Q: The starting design is a nanobody with this sequence: QVQLQESGGGLVQAGGSLRLSCAASRSISNAIFLNWYRQPPGMQRELVATIRRRGSTNYADSVKGRFTISRDRARNTVYLQMNSLKPEDTGVYYCNALLYDSSLGRYVTYWGQGTQVTVSS

Its target is a C-type lysozyme inhibitor domain-containing protein from Synechococcales: MGSSLWRPVLGLLLLQNAVLAVEGEPNPVQPRTMQCRFEGGTWRSSRVADYGSAIELEHPDGSTMTYHFAVDTAPPLGGEAVDNQGSRWLIAKQPAPYQLSFRMASSGRTIDCRS

Predicted structure:
Amino acid sequence: MGSSLWRPVLGLLLLQNAVLAVEGEPNPVQPRTMQCRFEGGTWRSSRVADYGSAIELEHPDGSTMTYHFAVDTAPPLGGEAVDNQGSRWLIAKQPAPYQLSFRMASSGRTIDCRS
Amino acid sequence: QVQLQESGGGLVQAGGSLRLSCAASRSISNAIFLNWYRQPPGMQRELVATIRRRGSTNYADSVKGRFTISRDRARNTVYLQMNSLKPEDTGVYYCNALLYDSSLGRYVTYWGQGTQVTVSS
Repeated sequence: MGSSLWRPVLGLLLLQNAVLAVEGEPNPVQPRTMQCRFEGGTWRSSRVADYGSAIELEHPDGSTMTYHFAVDTAPPLGGEAVDNQGSRWLIAKQPAPYQLSFRMASSGRTIDCRS
Repeated sequence: QVQLQESGGGLVQAGGSLRLSCAASRSISNAIFLNWYRQPPGMQRELVATIRRRGSTNYADSVKGRFTISRDRARNTVYLQMNSLKPEDTGVYYCNALLYDSSLGRYVTYWGQGTQVTVSS
């Protein structure tokens, strides 16, 4: 668990102050565009945001699915997750090059994403 | 960091209603997701409902039409309205929130301690 206390950073240089002036604000996860395929279909562009303990994935119809890992910290290689409709998934992360593999526990449905 | 505390659980007859609350120790307005999970006796914890930062919601099929997740941003509280309760809804209900933790420099999931819901037939 993290601390609720934010320390004000007293910068001595303008560049340090400019960088540190955003400390304490949430830094947005930078979403990336990946090529994903759903159920072994054609590869399509999808936006992916990896928040660490959750992944947000844009589907081809423009809707967004979220996958919440069971742990409260970011699993570096993935793990079991639950999507926002209650389905259980096993998600594998490959860090270099960044790739994702999703497998639904109940049906075996798959999603693959590559850089 | 954020502390979450659930309340509102208890014993209720089938067909009844309960409203669960999850109060946060500080602002959760920036949470990417606010969720309710439940753990039935002897089973794995399962996702029940989600509300996203912009207000969209999703529900497990087993609770659709009966449960409603909502939030009060001013009170830093997320709610689960549970109607038409069934014995299979029995379990410990947990809220959680996915938030950026600036002291850790990453997103973290914060969990509450849980509140017991028991639905008698």

How does the nanobody sit?

A: It has no reliable bound position. All structures here are modeled, and every effect on binding is a prediction rather than a measurement. Numbering is sequential along each chain, not by an antibody scheme.

Q: What does the binder substitution p.Asn35Leu do in CDR1?

A: Asn35 has no contacts that can be trusted. Predicted binding is stronger, and this mutant becomes the incumbent, the design to build on and compare against. Leu35 rests against target His68, suggesting that a nonpolar side chain suits that ring.

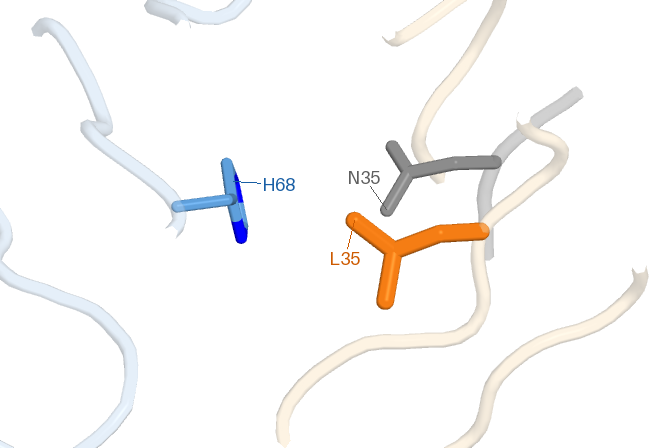
Binder p.Asn35Leu beside target His68, with the old side chain gray, the new one orange and target residues blue. In every panel, a dashed line is a polar contact in that particular model; some don't hold up in repeat predictions, and the text doesn't count them.

Q: What about p.Phe33Glu with p.Tyr100Lys?

A: Binder Phe33 lies against target Tyr51, Ala54, Glu56, Thr66 and His68, while CDR3's Tyr100 has no steady partner. Predicted affinity decreases sharply, and the pose becomes uncertain. Replacing a well-packed ring with an acid near target Glu56 is a plausible cause, though neither substitution is isolated.

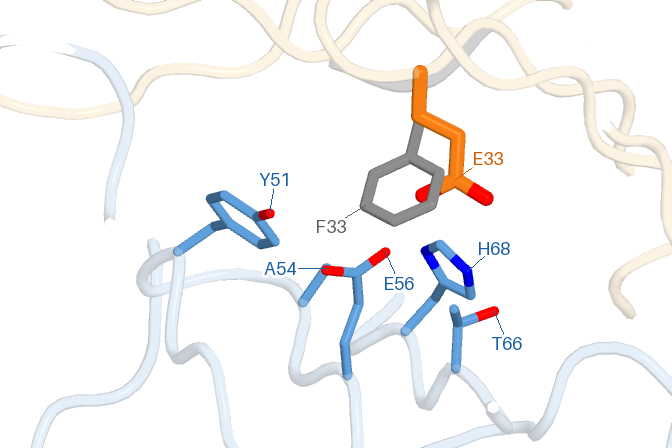
Binder p.Phe33Glu, overlaid on the earlier pose, with target Tyr51, Glu56 and His68.

Q: And p.Leu34Met, p.Leu35Asn, p.Asn58Ser and p.Thr109Val together?

A: In the binder, Leu34 lacks steady contacts, Leu35 meets target His68, Asn58 hydrogen-bonds to target Asn84, and Thr109 grazes target Ser53, Val71 and Asp72. The mutant greatly underperforms in silico, with no dependable placement. Losing Leu35 probably contributes.

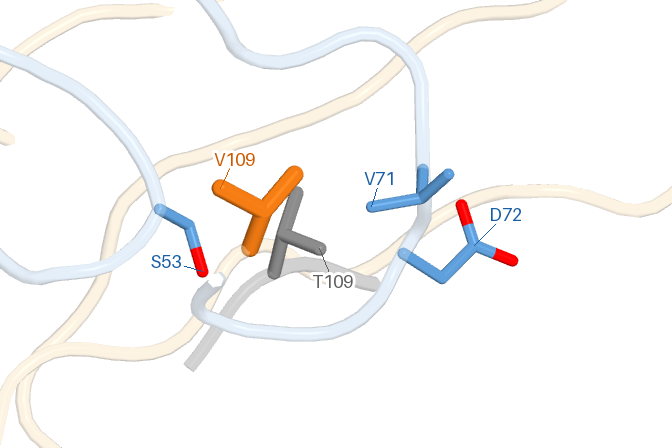
Binder p.Thr109Val near target Ser53, Val71 and Asp72.

Q: How does p.Tyr59Leu fare?

A: This CDR2 tyrosine only brushes target Asn84 and Gln85. Predicted affinity is essentially unchanged, so the incumbent stays. Leucine brushes the same pair, suggesting a peripheral position, and binder Arg52 loses contact with target Thr64.

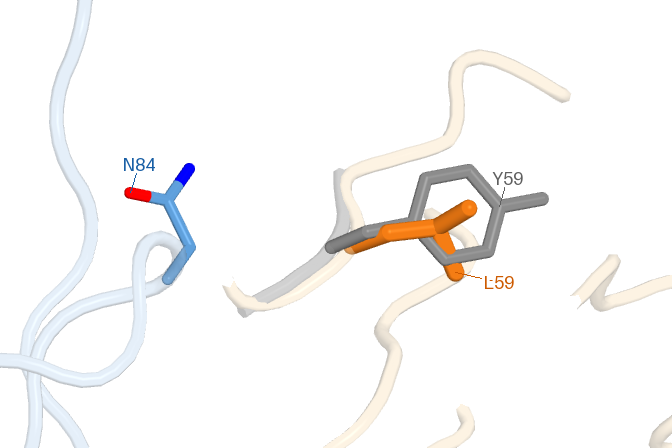
Binder p.Tyr59Leu near target Asn84, with the old binder overlaid on the new pose.

Q: What happens with p.Ser102Leu?

A: Ser102, in CDR3, just reaches target Val22. Predicted binding is about the same, and the substitution is not kept. Leucine finds no steady partner. Binder Trp111 gains a hydrogen bond to the target backbone at Val71 while binder Tyr107 loses one at Val29, perhaps an even trade.

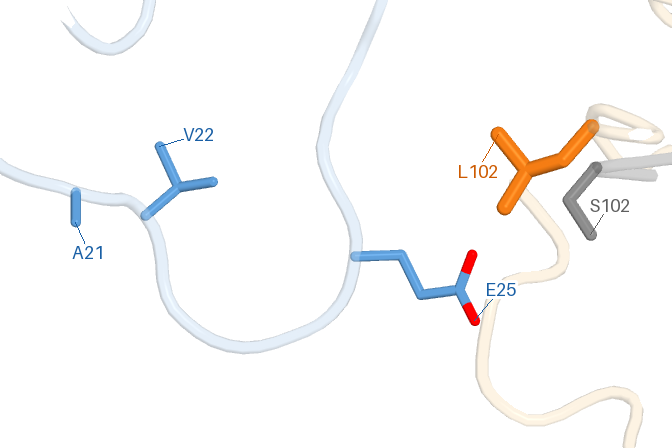
Binder p.Ser102Leu with target Ala21, Val22 and Glu25.

Q: What of p.Phe33Val with p.Thr109Ser?

A: Binder Phe33 covers the target patch around Ala54 and His68, and Thr109 skims the one around Asp72. This is a poorer predicted binder, without a settled pose. Valine may be too small to replace the ring, although the serine could share responsibility.

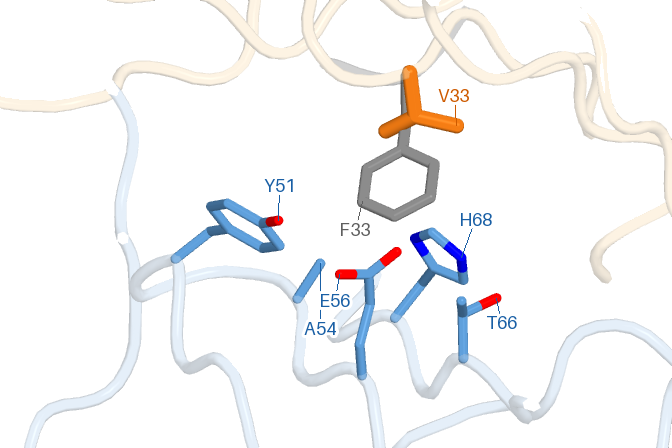
Binder p.Phe33Val, overlaid on the earlier pose, with target Tyr51, Ala54 and His68.

Q: And p.Leu35Asn with p.Leu99Ile?

A: Binder Leu35 touches target His68, whereas CDR3's Leu99 touches nothing consistently. Predicted binding is weaker. The pose is unclear, as in the other designs with Asn35, which points to the lost leucine there.

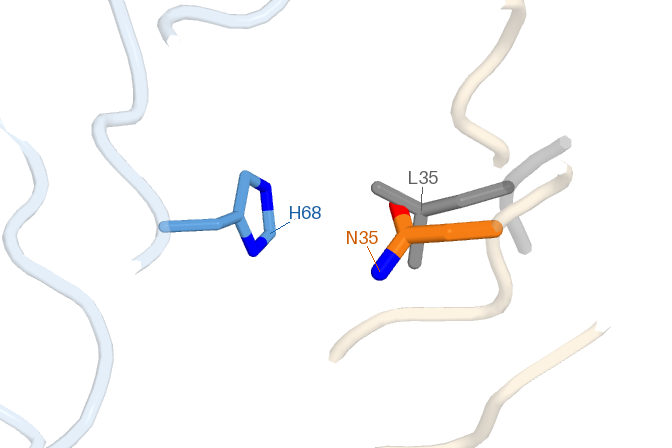
Binder p.Leu35Asn beside target His68.

Q: What do p.Thr50Gly and p.Tyr100Phe do?

A: CDR2's Thr50 lightly touches target His68 and Asn84, and binder Tyr100 has no stable contact. The pair is expected to reduce affinity. No reliable pose emerges, and such sparse contacts do not explain why.

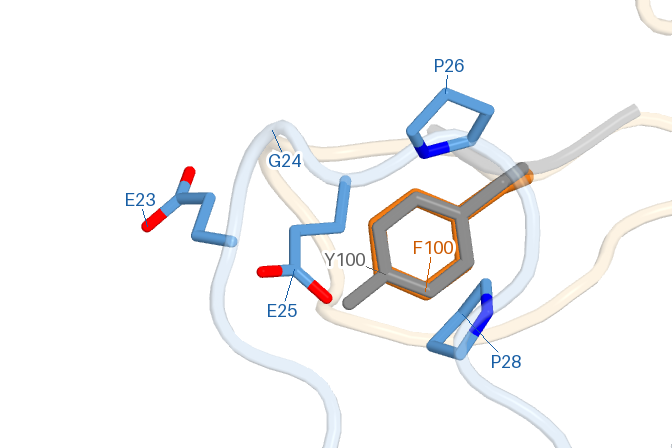
Binder p.Tyr100Phe near target Glu23, Glu25 and Pro26.

Q: How about p.Arg52Glu with p.Tyr59Arg?

A: CDR2's Arg52 forms a salt bridge with target Glu56 and leans on Thr64, while binder Tyr59 grazes target Asn84 and Gln85. Predicted binding is much weaker, with no clear placement. Charge reversal at 52 probably turns attraction into repulsion, though Arg59 may also matter.

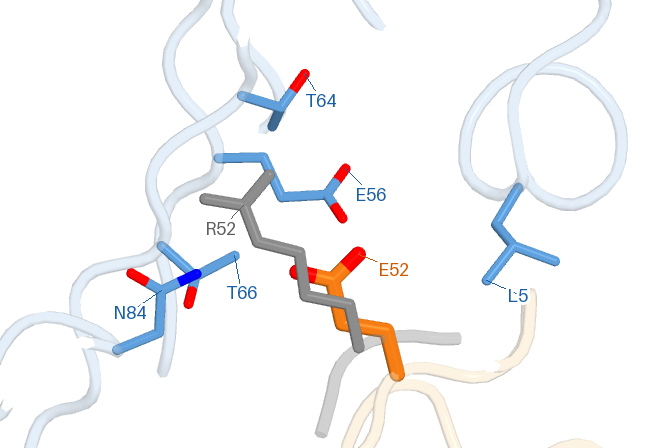
Binder p.Arg52Glu with target Glu56, Thr64 and Thr66.

Q: And p.Asn58Gln with p.Tyr100Arg?

A: Binder Asn58 sits against target Asn84 and hydrogen-bonds to it; binder Tyr100 has no regular partner. The mutant underperforms in silico and cannot be placed reliably. Glutamine may be too long for that bond, but its effect is inseparable from the arginine's.

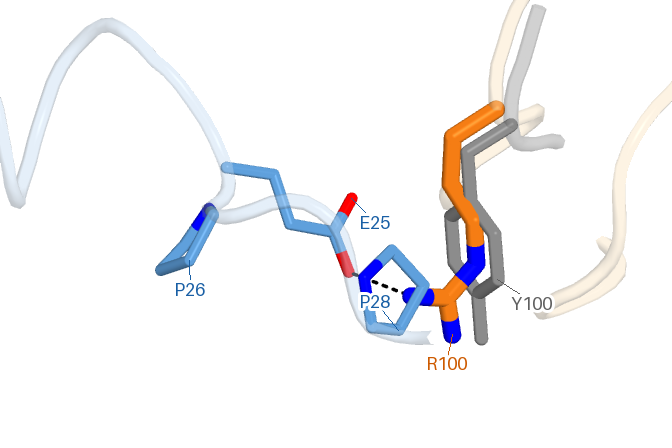
Binder p.Tyr100Arg near target Glu25, Pro26 and Pro28.

Q: What does p.Thr109Asp do alone?

A: CDR3's Thr109 makes glancing contact with target Ser53, Val71 and Asp72. Predicted affinity decreases steeply, leaving the pose undefined. The new carboxylate is likely repelled by target Asp72, so even a marginal contact can be sensitive to charge.

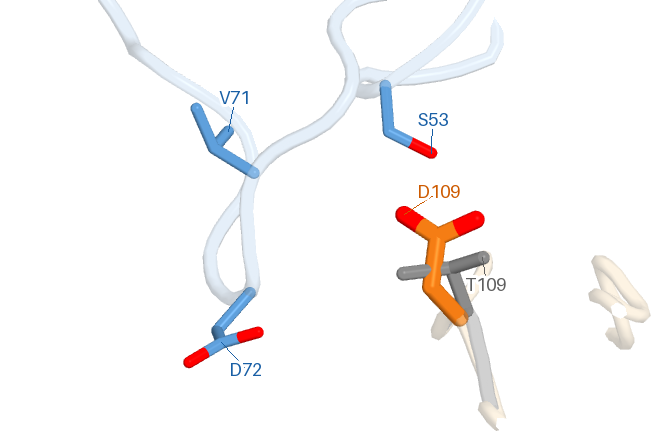
Binder p.Thr109Asp, overlaid on the earlier pose, with target Ser53, Val71 and Asp72.

Q: What about p.Arg52Lys with p.Asn58Ser?

A: Binder Arg52 engages target Glu56 and Thr64, and binder Asn58 bonds to target Asn84. The mutant is a far better predicted binder and becomes the incumbent. Lys52 keeps the salt bridge without touching Thr64, while Ser58 hydrogen-bonds to both the side chain and backbone of Asn84. Binder Ile32 now meets target Asn27, and binder Trp111 bonds to target Val71's backbone. Shorter side chains may allow a closer fit, but neither earns the credit alone.

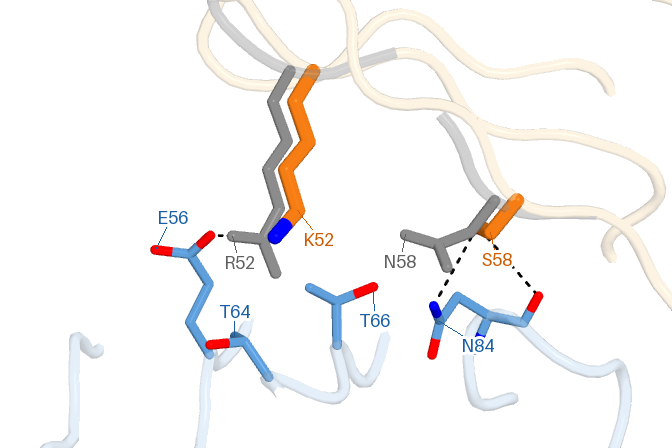
Binder p.Arg52Lys and p.Asn58Ser with target Glu56, Thr64 and Asn84.

Q: How do p.Asn30His and p.Thr109Arg fare?

A: CDR1's Asn30 brushes target Gly24 and Glu25, and binder Thr109 skims target Ser53, Val71 and Asp72. Predicted affinity increases, and both are carried forward. His30 has no steady contact, but Arg109 hydrogen-bonds to target Ser53 and His68, lies against His68 and Asp72, and pairs backbone to backbone with Asp72. Binder Trp111 also bonds to Asp72, although binder Tyr37, Leu47 and Leu98 lose packing contacts. Arginine's reach and positive charge probably suit this polar, acidic spot.

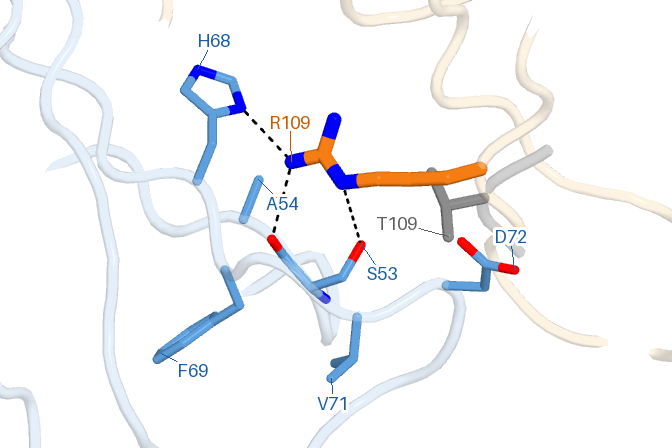
Binder p.Thr109Arg with target Ser53, His68 and Asp72.

Q: And p.Tyr107Glu with p.Val108Tyr?

A: In CDR3, Tyr107 rests on target Pro28, Val29 and Tyr51, and Val108 just reaches target Asp72. Predicted binding is far weaker. Glu107 retains only Tyr51, Tyr108 meets target Thr73, and binder Phe33 loses target Glu56. Lost packing and an extra acid near an acidic surface may be responsible, as may the bulk at 108.

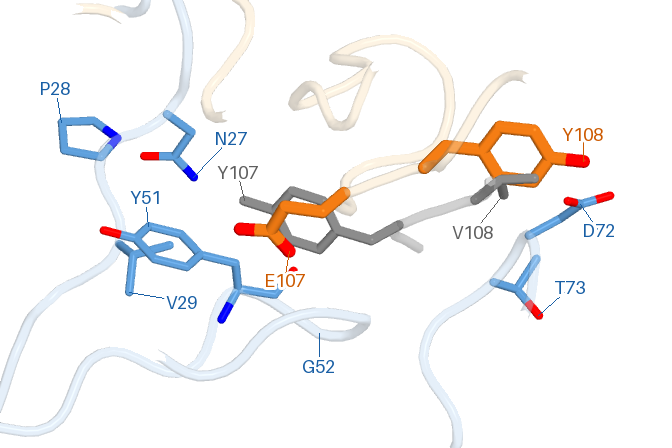
Binder p.Tyr107Glu and p.Val108Tyr with target Pro28, Val29, Tyr51 and Thr73.

Q: What happens with p.His30Asn and p.Arg109Val?

A: Binder His30 lacks a steady partner, while Arg109 bonds to target Ser53, His68 and Asp72. The mutant underperforms in silico. Asn30 holds no contact either, and Val109 merely rests against Asp72, which loses its bond to binder Trp111. New framework contacts with target Ala70, Glu80 and His68 apparently cannot replace the arginine's hydrogen bonds.

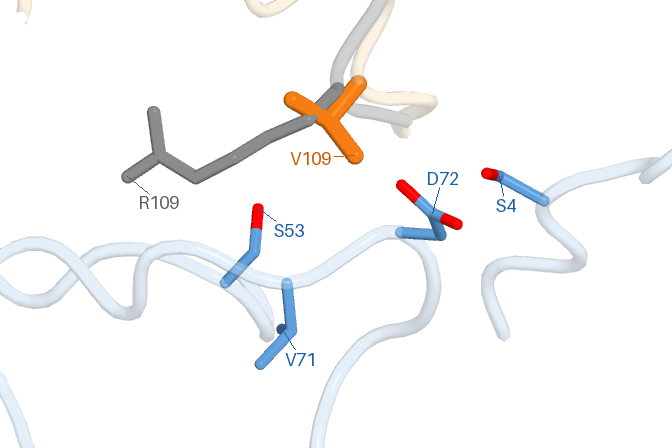
Binder p.Arg109Val near target Ser53, Val71 and Asp72, with the old binder overlaid on the new pose.

Q: What of p.Arg54Asp, p.Tyr59Ser, p.Asp101Ser and p.Tyr107Arg?

A: In the binder, Arg54 and Asp101 have no stable contacts, Tyr59 grazes target Asn84 and Gln85, and Tyr107 lies on target Pro28, Val29 and Tyr51. The set is expected to enhance affinity and joins the incumbent. Contacts at 54, 59 and 101 are unchanged. Arg107 packs against target Glu25 and Tyr51, forming a salt bridge with the former and a hydrogen bond to the latter's backbone. Binder Tyr100 gains packing with target Glu25, as does binder Arg109 with target Ser53. The new charge pair is a plausible cause, though it is not isolated.

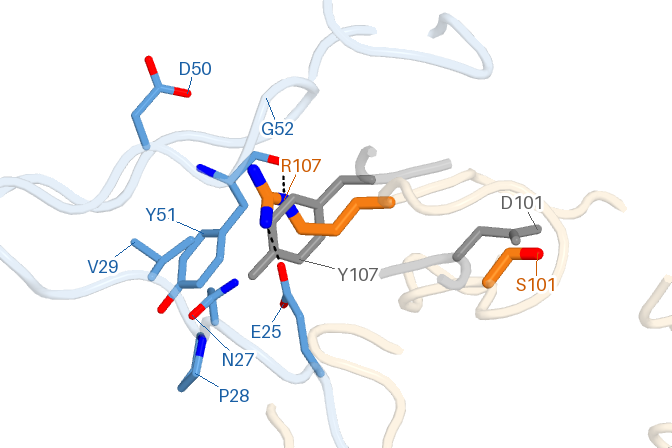
Binder p.Tyr107Arg and p.Asp101Ser with target Glu25, Pro28 and Tyr51.

Q: What does p.Arg109Glu do?

A: Binder Arg109 hydrogen-bonds to target Ser53 and His68 and to the target backbone at Ser53, Phe69 and Asp72. The mutant is a much poorer predicted binder and is set aside. It has no dependable pose, probably because glutamate's side chain cannot donate hydrogen bonds and repels Asp72.

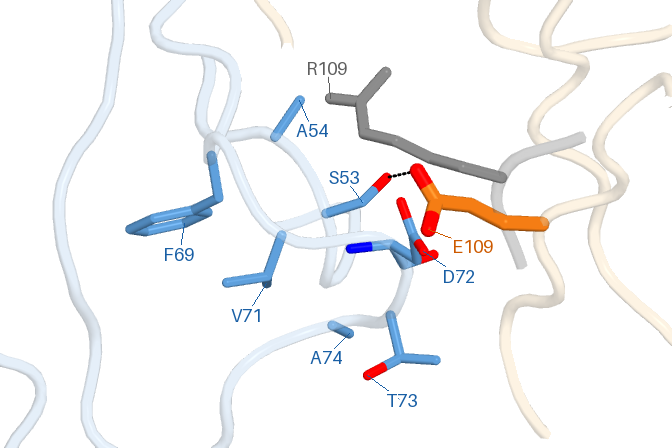
Binder p.Arg109Glu with target Ser53, Phe69 and Asp72.

Q: Which design is best overall?

A: The one carrying p.Asn30His, p.Asn35Leu, p.Arg52Lys, p.Arg54Asp, p.Asn58Ser, p.Tyr59Ser, p.Asp101Ser, p.Tyr107Arg and p.Thr109Arg. Its predicted binding is far stronger than the starting design's, and its interface is modeled with confidence.

Its sequence is: QVQLQESGGGLVQAGGSLRLSCAASRSISHAIFLLWYRQPPGMQRELVATIKRDGSTSSADSVKGRFTISRDRARNTVYLQMNSLKPEDTGVYYCNALLYSSSLGRRVRYWGQGTQVTVSS

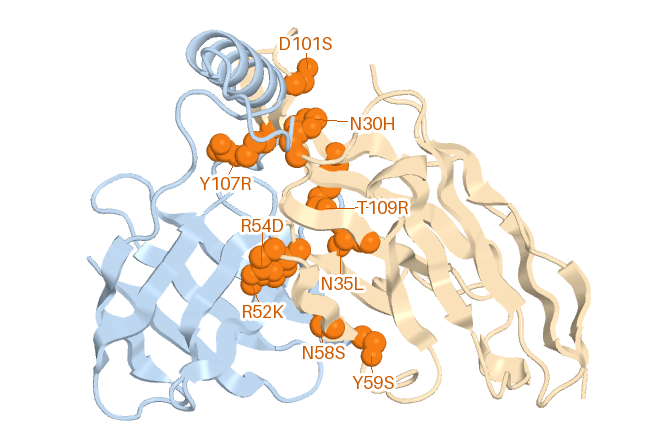
The whole final complex, target pale blue and binder pale orange, with side chains that differ from the start as orange spheres.

Q: What does this target want from a binder?

A: The predictions favor nonpolar packing from CDR1, with Phe33 spread over target Tyr51, Ala54, Glu56, Thr66 and His68, and Leu35 against His68. Around that center they favor positive side chains beside the target's acids: binder Lys52 at Glu56, Arg107 at Glu25, and Arg109 near Asp72, where it also donates hydrogen bonds. A small polar residue at binder position 58 appears to suit target Asn84, while 59 and 102 tolerate some change. Several of these preferences rest on combined substitutions.

The predictions disfavor shrinking binder Phe33, returning to Asn35, and placing acids at binder positions 33, 52, 107 or 109. That evidence is clearest at 109, where aspartate and glutamate each greatly reduce predicted affinity on their own.